# Interface replacements in a minibinder against threonylcarbamoyl-AMP synthase

The starting design is a 69-residue minibinder that sets two helices and their connecting loop against threonylcarbamoyl-AMP synthase from Gammaproteobacteria.

Target sequence: MSKKESKHIEQGAKVVMNGGVIAYPTEGVFGLGCLPDNYEAVNRILNIKKRDIKNGLIVIVSSLHQLKGWVNLTSAHVNRIKNESEVVTWIVKKTNQVPIWVSGEHDSIAIRLTKHPIAAALCDISGSSLISTSANMSGEQPPSNQNSLQEQFCDIVDYIVAGECGMKNGSSMIKCIDTQEIIRPR

Starting design: MTKEEKLDKLIIFYAKQIAKGSKGDVDEDVIKLMFKEISKNHPKLSKGLTFKEFKKRFFKFLKKELKKK

This is the structural model for those sequences.
Amino acid sequence: MSKKESKHIEQGAKVVMNGGVIAYPTEGVFGLGCLPDNYEAVNRILNIKKRDIKNGLIVIVSSLHQLKGWVNLTSAHVNRIKNESEVVTWIVKKTNQVPIWVSGEHDSIAIRLTKHPIAAALCDISGSSLISTSANMSGEQPPSNQNSLQEQFCDIVDYIVAGECGMKNGSSMIKCIDTQEIIRPR
Amino acid sequence: MTKEEKLDKLIIFYAKQIAKGSKGDVDEDVIKLMFKEISKNHPKLSKGLTFKEFKKRFFKFLKKELKKK
Repeated sequence: MSKKESKHIEQGAKVVMNGGVIAYPTEGVFGLGCLPDNYEAVNRILNIKKRDIKNGLIVIVSSLHQLKGWVNLTSAHVNRIKNESEVVTWIVKKTNQVPIWVSGEHDSIAIRLTKHPIAAALCDISGSSLISTSANMSGEQPPSNQNSLQEQFCDIVDYIVAGECGMKNGSSMIKCIDTQEIIRPR
Repeated sequence: MTKEEKLDKLIIFYAKQIAKGSKGDVDEDVIKLMFKEISKNHPKLSKGLTFKEFKKRFFKFLKKELKKK
């Protein structure tokens, strides 16, 4: 990680820890993120995207322990998540500790163990999971590069973390953790 | 603990989550979702509880939690 890259990551982490909303690179497209337990920050993201709270939001982690009391993972679940070679978002049964603005109307939450170095570092430095949803205005495609991201979001989010995404056209595959059924292909 | 006390604890849990992350402005859609979740997951405790009464209790507890900040 370059000195310049580390500076942007540290600033992005500080912004989310202070209740802000950031844009940042992921394995797929650029994402919008905040601390999941911060209602105002999550609500800002929902309003930016005009997303119904009922749909729920994806949460990324750099380590599964960041999900603590939100899910009850078995050893088999942990092995499935850690041994997965593809970029997968896992649907996992939730506990009552999950904020309702994260899970929406679902009895589950969508989680991803991110291996993207910038996204993982944001989680590590903030000591928390992060909301992750595509960085797009309602009904529009996410920006394809850093300059377009800056132009669209510099006045909308509190900070933009510089970096490159891992996949050019990717959404993650979505799987059920219990059955391994593919809910959404890549 | 009485039915009412158990119900109040559930509503206080939501009020604490909101107070931690906001200044008290809560979208009505969020309040409706909280009410639906309590009704679904705690049908015996919420029997007879209207959305209007839930909302009244929720804001009562939210105001108390915000004063602690």

Both binder helices lean on a largely nonpolar patch formed by target Y39, I53, I100 and W101, while the loop's backbone hydrogen-bonds to target Y39 and E40. Binder K20, E37 and K40 form salt bridges with target D37, K94 and D107, respectively.

All structures and binding effects described here are computed predictions, not measurements. Each round alters the reference, meaning the best design so far, and every replacement is in the binder.

## Round 1: I18→V/K20→Y

Q: In helix 1, binder I18 rests against target Y39 and W101, and binder K20 pairs with target D37. What happens with valine and tyrosine in their places?

A: Predicted affinity is far lower, and no reliable pose emerges. Tyrosine cannot keep the salt bridge, which may contribute, but the two replacements cannot be judged separately.

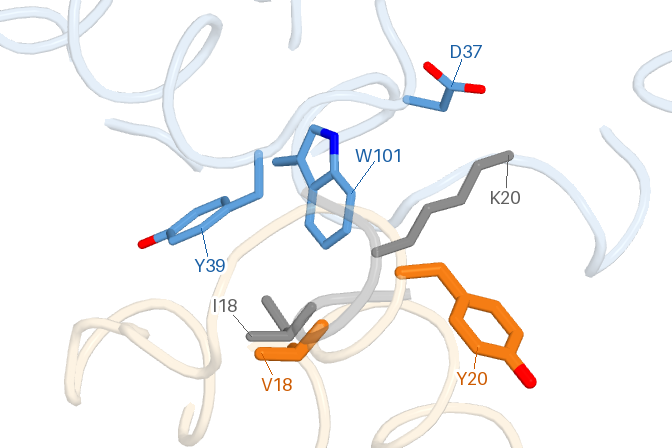
I18→V/K20→Y near target D37, Y39 and W101, with old side chains gray, new ones orange and target residues blue. Each close-up shows one of several predicted models, with close polar atoms joined by dashes; the discussion ignores those that don't recur across predictions.

## Round 2: K20→E/K23→M

Q: Binder K20 bridges to target D37, and K23 in the binder's loop bonds to target E40 through its backbone. How do glutamate and methionine compare?

A: They bring a predicted loss. Binder M23 keeps the backbone bond, but E20 finds no lasting partner. Reversing the charge beside an aspartate is the likelier cause, though it is not tested alone.

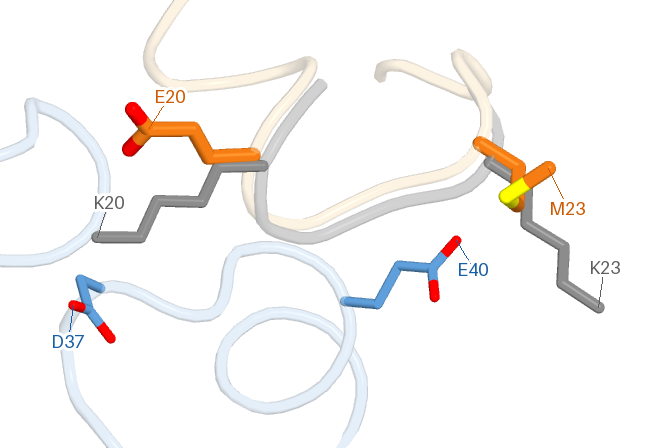
K20→E/K23→M with target D37 and E40.

## Round 3: D27→P

Q: The backbone of binder D27, in the loop, hydrogen-bonds to target Y39. What does proline do here?

A: Predicted affinity is lower, and the binder's placement becomes uncertain. Proline lacks an amide hydrogen and restricts the backbone, so it may disturb the loop's fit against target Y39.

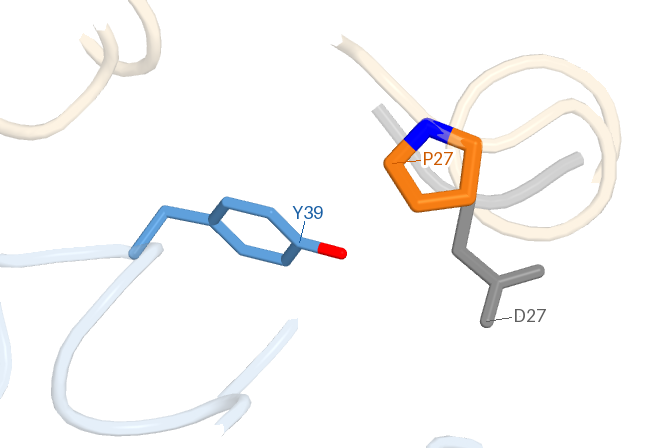
D27→P beside target Y39.

## Round 4: Y14→I/E37→K

Q: Binder Y14 in helix 1 and E37 in helix 2 both touch target I100, and the glutamate also pairs with target K94. What follows from isoleucine at 14 and lysine at 37?

A: Predicted affinity is essentially unchanged, so the reference stays. Binder I14 makes no persistent contact. Binder K37 sits near the like charge of target K94, but still touches I100, bonds to the backbones of G104 and H106, and pairs with D107, which loses its bridge to binder K40. These and other shifts plausibly cancel.

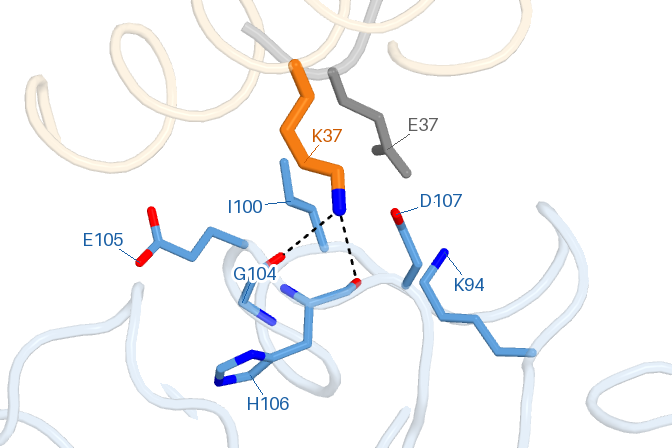
E37→K among target K94, I100, G104, H106 and D107.

## Round 5: S22→N

Q: Binder S22, in the loop, lies against target E40. How does asparagine fare?

A: The result is a predicted loss, with no dependable pose. The loop may have little room for a larger side chain.

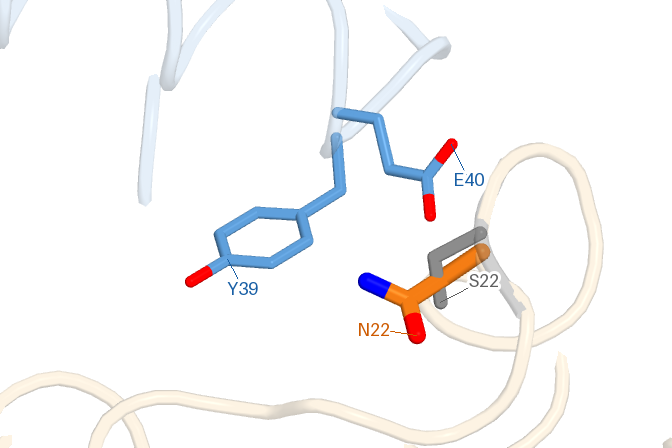
S22→N near target Y39 and E40.

## Round 6: Q17→G

Q: Binder Q17, in helix 1, leans on target W101. What is the effect of glycine?

A: The predicted loss is large, and the complex has no well-defined arrangement. Glycine removes the contacting side chain and tends to loosen helices; either could matter.

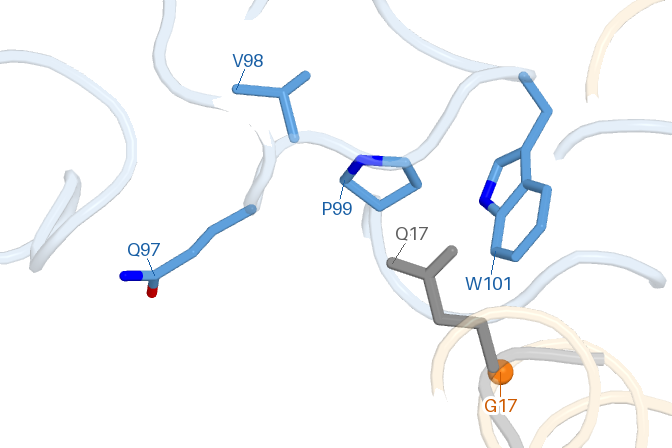
Q17→G with target Q97, V98, P99 and W101.

## Round 7: I18→A

Q: Binder I18 contacts the aromatic side chains of target Y39 and W101. What happens when it becomes alanine?

A: Predicted affinity is far higher, and this design becomes the reference. Binder A18 only grazes target W101, while binder D27 gains a hydrogen bond to target Y39. Binder Q17 and S22 lose their packing against target W101 and E40, respectively.

Alanine favors helices and may let the binder settle better against the rings. The valine of round 1 keeps isoleucine's branching near the backbone and comes with a second replacement, so it fits this reading.

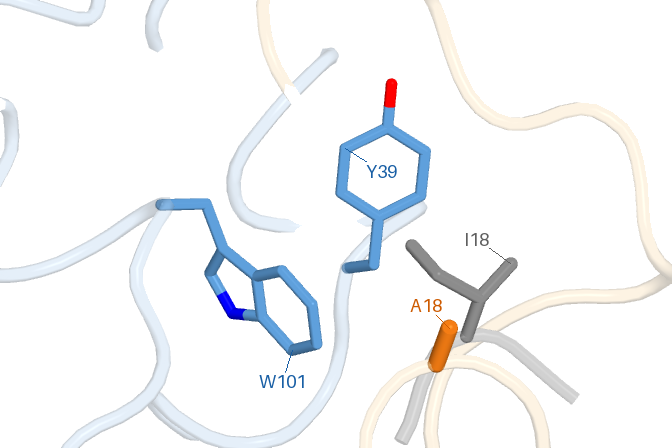
I18→A beside target Y39 and W101.

## Round 8: S22→T/L33→F

Q: Binder S22 now touches target Y39, and binder L33 in helix 2 nestles among target I53, I100, G104 and E105. What do threonine and phenylalanine bring?

A: A large predicted loss follows, without a trustworthy pose. Both replacements add bulk, so crowding at either site is plausible.

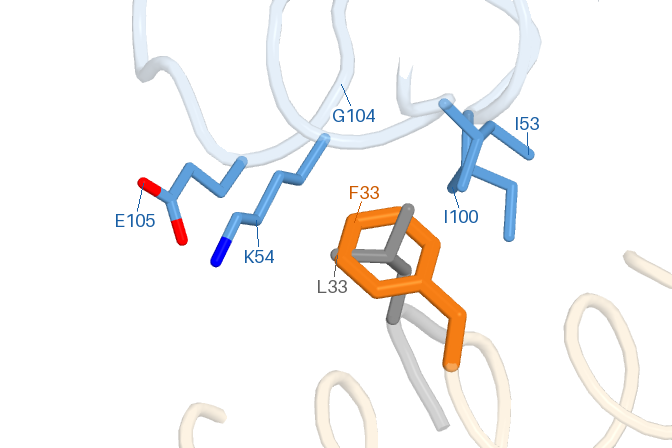
L33→F among target I53, K54, I100, G104 and E105.

## Round 9: V30→F

Q: Binder V30, in helix 2, sits against target Y39 and I53. How does phenylalanine compare?

A: Predicted affinity is much lower, and the binder cannot be placed with confidence. The ring is probably too large for the space valine occupies.

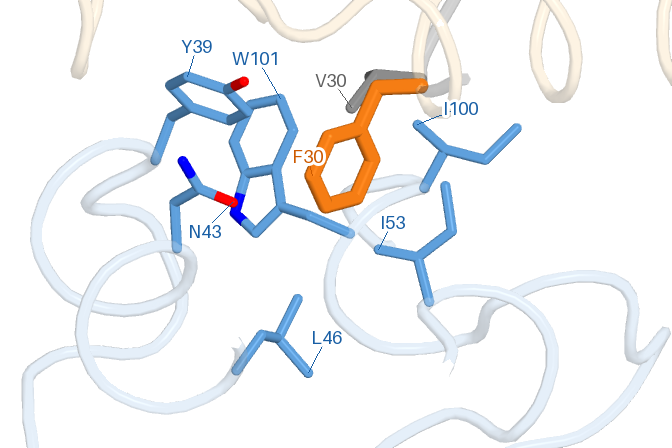
V30→F near target Y39, I53, I100 and W101.

## Round 10: Q17→L/D29→E

Q: Binder Q17 now bonds to the backbone of target Q97, while binder D29 in helix 2 brushes target I53. What comes of leucine and glutamate?

A: Together they give a predicted gain and enter the reference. Binder L17 lightly touches target N96, Q97 and W101, and binder E29 skims target I53 and K54. Binder V30 trades target I53 for I100, binder G21 loses its backbone bond to target E40, and binder D25 approaches that same acidic residue. These contacts do not readily explain the gain, although both new residues suit helices.

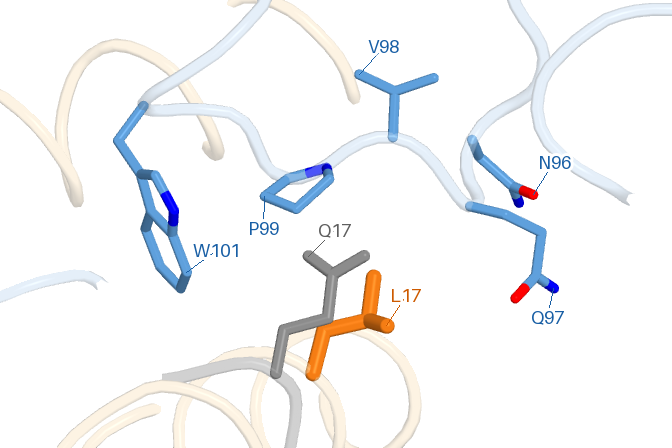
Q17→L with target N96, Q97 and W101.

## Round 11: E37→D

Q: Binder E37 pairs with target K94 and lies against target I100. What if aspartate carries the charge?

A: Predicted affinity is lower. Binder D37 still touches target I100, but loses the salt bridge and sits near negatively charged target D107. Being one carbon shorter, it apparently cannot reach the lysine.

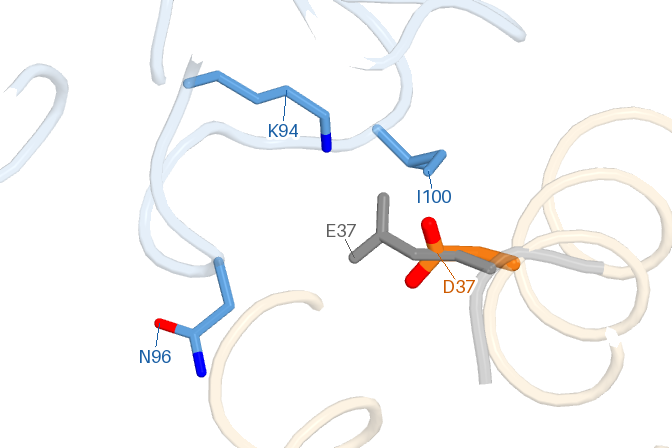
E37→D near target K94, N96 and I100.

## Round 12: F13→Y/E29→Q

Q: Binder F13, in helix 1, rests on target N96 and Q97, and binder E29 just reaches target I53 and K54. How do tyrosine and glutamine fare?

A: The pair produces a predicted loss. Binder Q29 bonds to target D52 and meets I53, but binder Y13 has no stable contact. Binder V26 and V30 also leave target Y39 and I100, respectively. The lost packing may outweigh the new hydrogen bond.

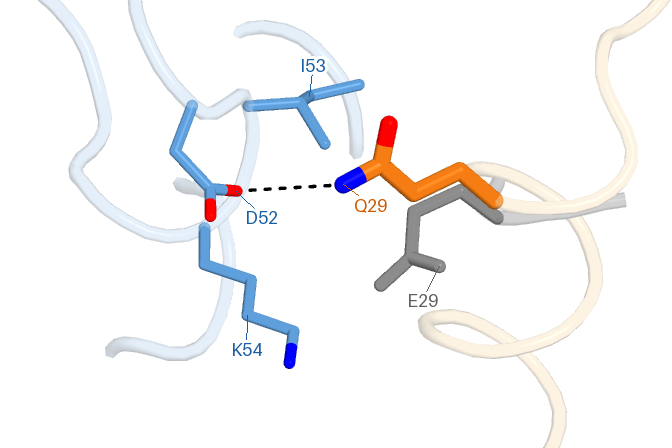
E29→Q beside target D52, I53 and K54.

## Round 13: F13→I

Q: The ring of binder F13 touches target N96 and Q97. What does isoleucine do instead?

A: Predicted affinity is higher, making this the reference. Binder I13 touches target N96, binder L17 settles onto target Q97, and binder K20 regains its bridge to target D37. A smaller side chain may seat helix 1 better, even though binder V26 and V30 lose some packing and binder E29 nears the like charge of target D52.

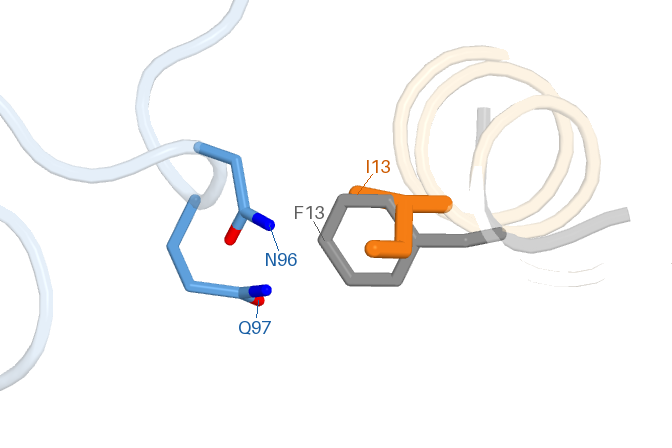
F13→I with target N96 and Q97.

## Round 14: E37→I

Q: Binder E37 still meets both target K94 and I100. What is the effect of isoleucine?

A: It gives a predicted loss. Binder I37 contacts target I100 and E105, and binder V30 regains target I53, but the salt bridges to target K94 and D107 both disappear. Added packing seems unable to make up for them.

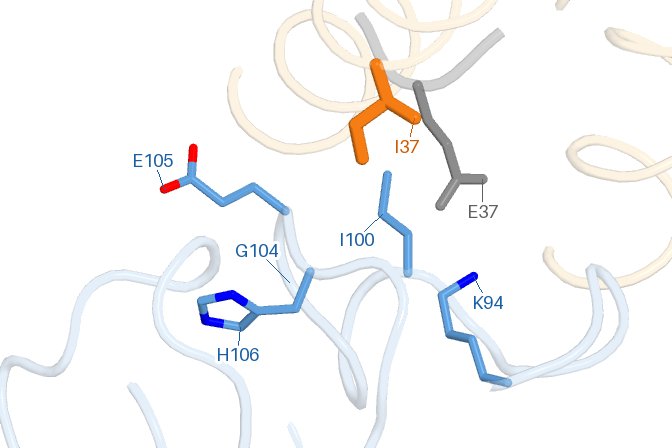
E37→I among target K94, I100 and E105.

## Round 15: V30→L

Q: Binder V30 now lies against target Y39. What happens with leucine?

A: Predicted affinity is lower. Binder L30 reaches target Y39, I100 and W101, but binder D27 loses its backbone bond to that tyrosine. As with phenylalanine, the extra bulk may push the binder out of position.

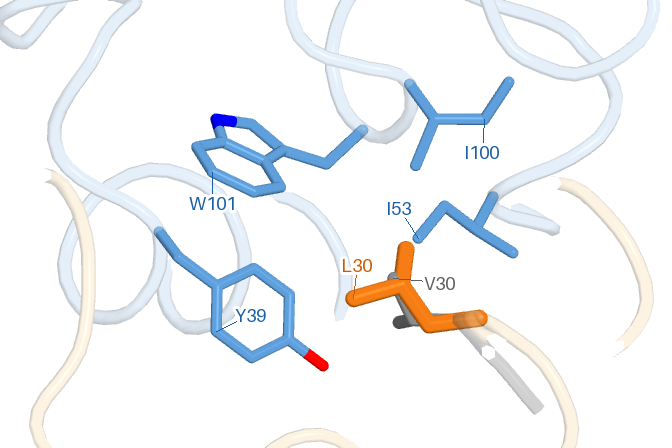
V30→L near target Y39, I53, I100 and W101.

## The final design and what the target favors

The best design comes from round 13 and carries F13→I/Q17→L/I18→A/D29→E. Its predicted affinity is far higher than the starting design's, and its interface is modelled with confidence.

Final design: MTKEEKLDKLIIIYAKLAAKGSKGDVDEEVIKLMFKEISKNHPKLSKGLTFKEFKKRFFKFLKKELKKK

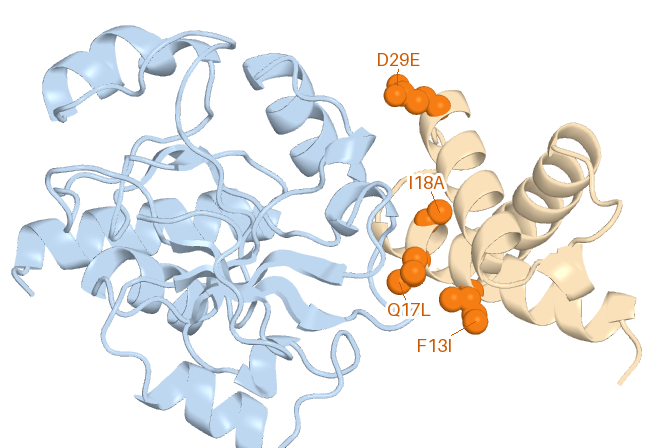
The final complex, with the target pale blue, the binder pale orange and side chains that differ from the start as orange spheres.

The predictions favor modestly sized nonpolar side chains against target Y39, I53, I100 and W101: alanine at binder position 18, valine at 30 and probably leucine at 33, alongside the untested M34. Near target N96 and Q97 they favor isoleucine at 13 and leucine at 17, though the leucine is tested only together with D29→E.

They also favor a binder loop that keeps S22 and D27 against target Y39, and a glutamate at 37 long enough to reach target K94. Binder K20 and K40 supply the other salt bridges, to target D37 and D107.

The changes to avoid, by these predictions, are glycine at 17, proline at 27, larger side chains at 22 or 30, and aspartate or isoleucine at 37. Extra contacts seem to help little when they cost an existing hydrogen bond or salt bridge.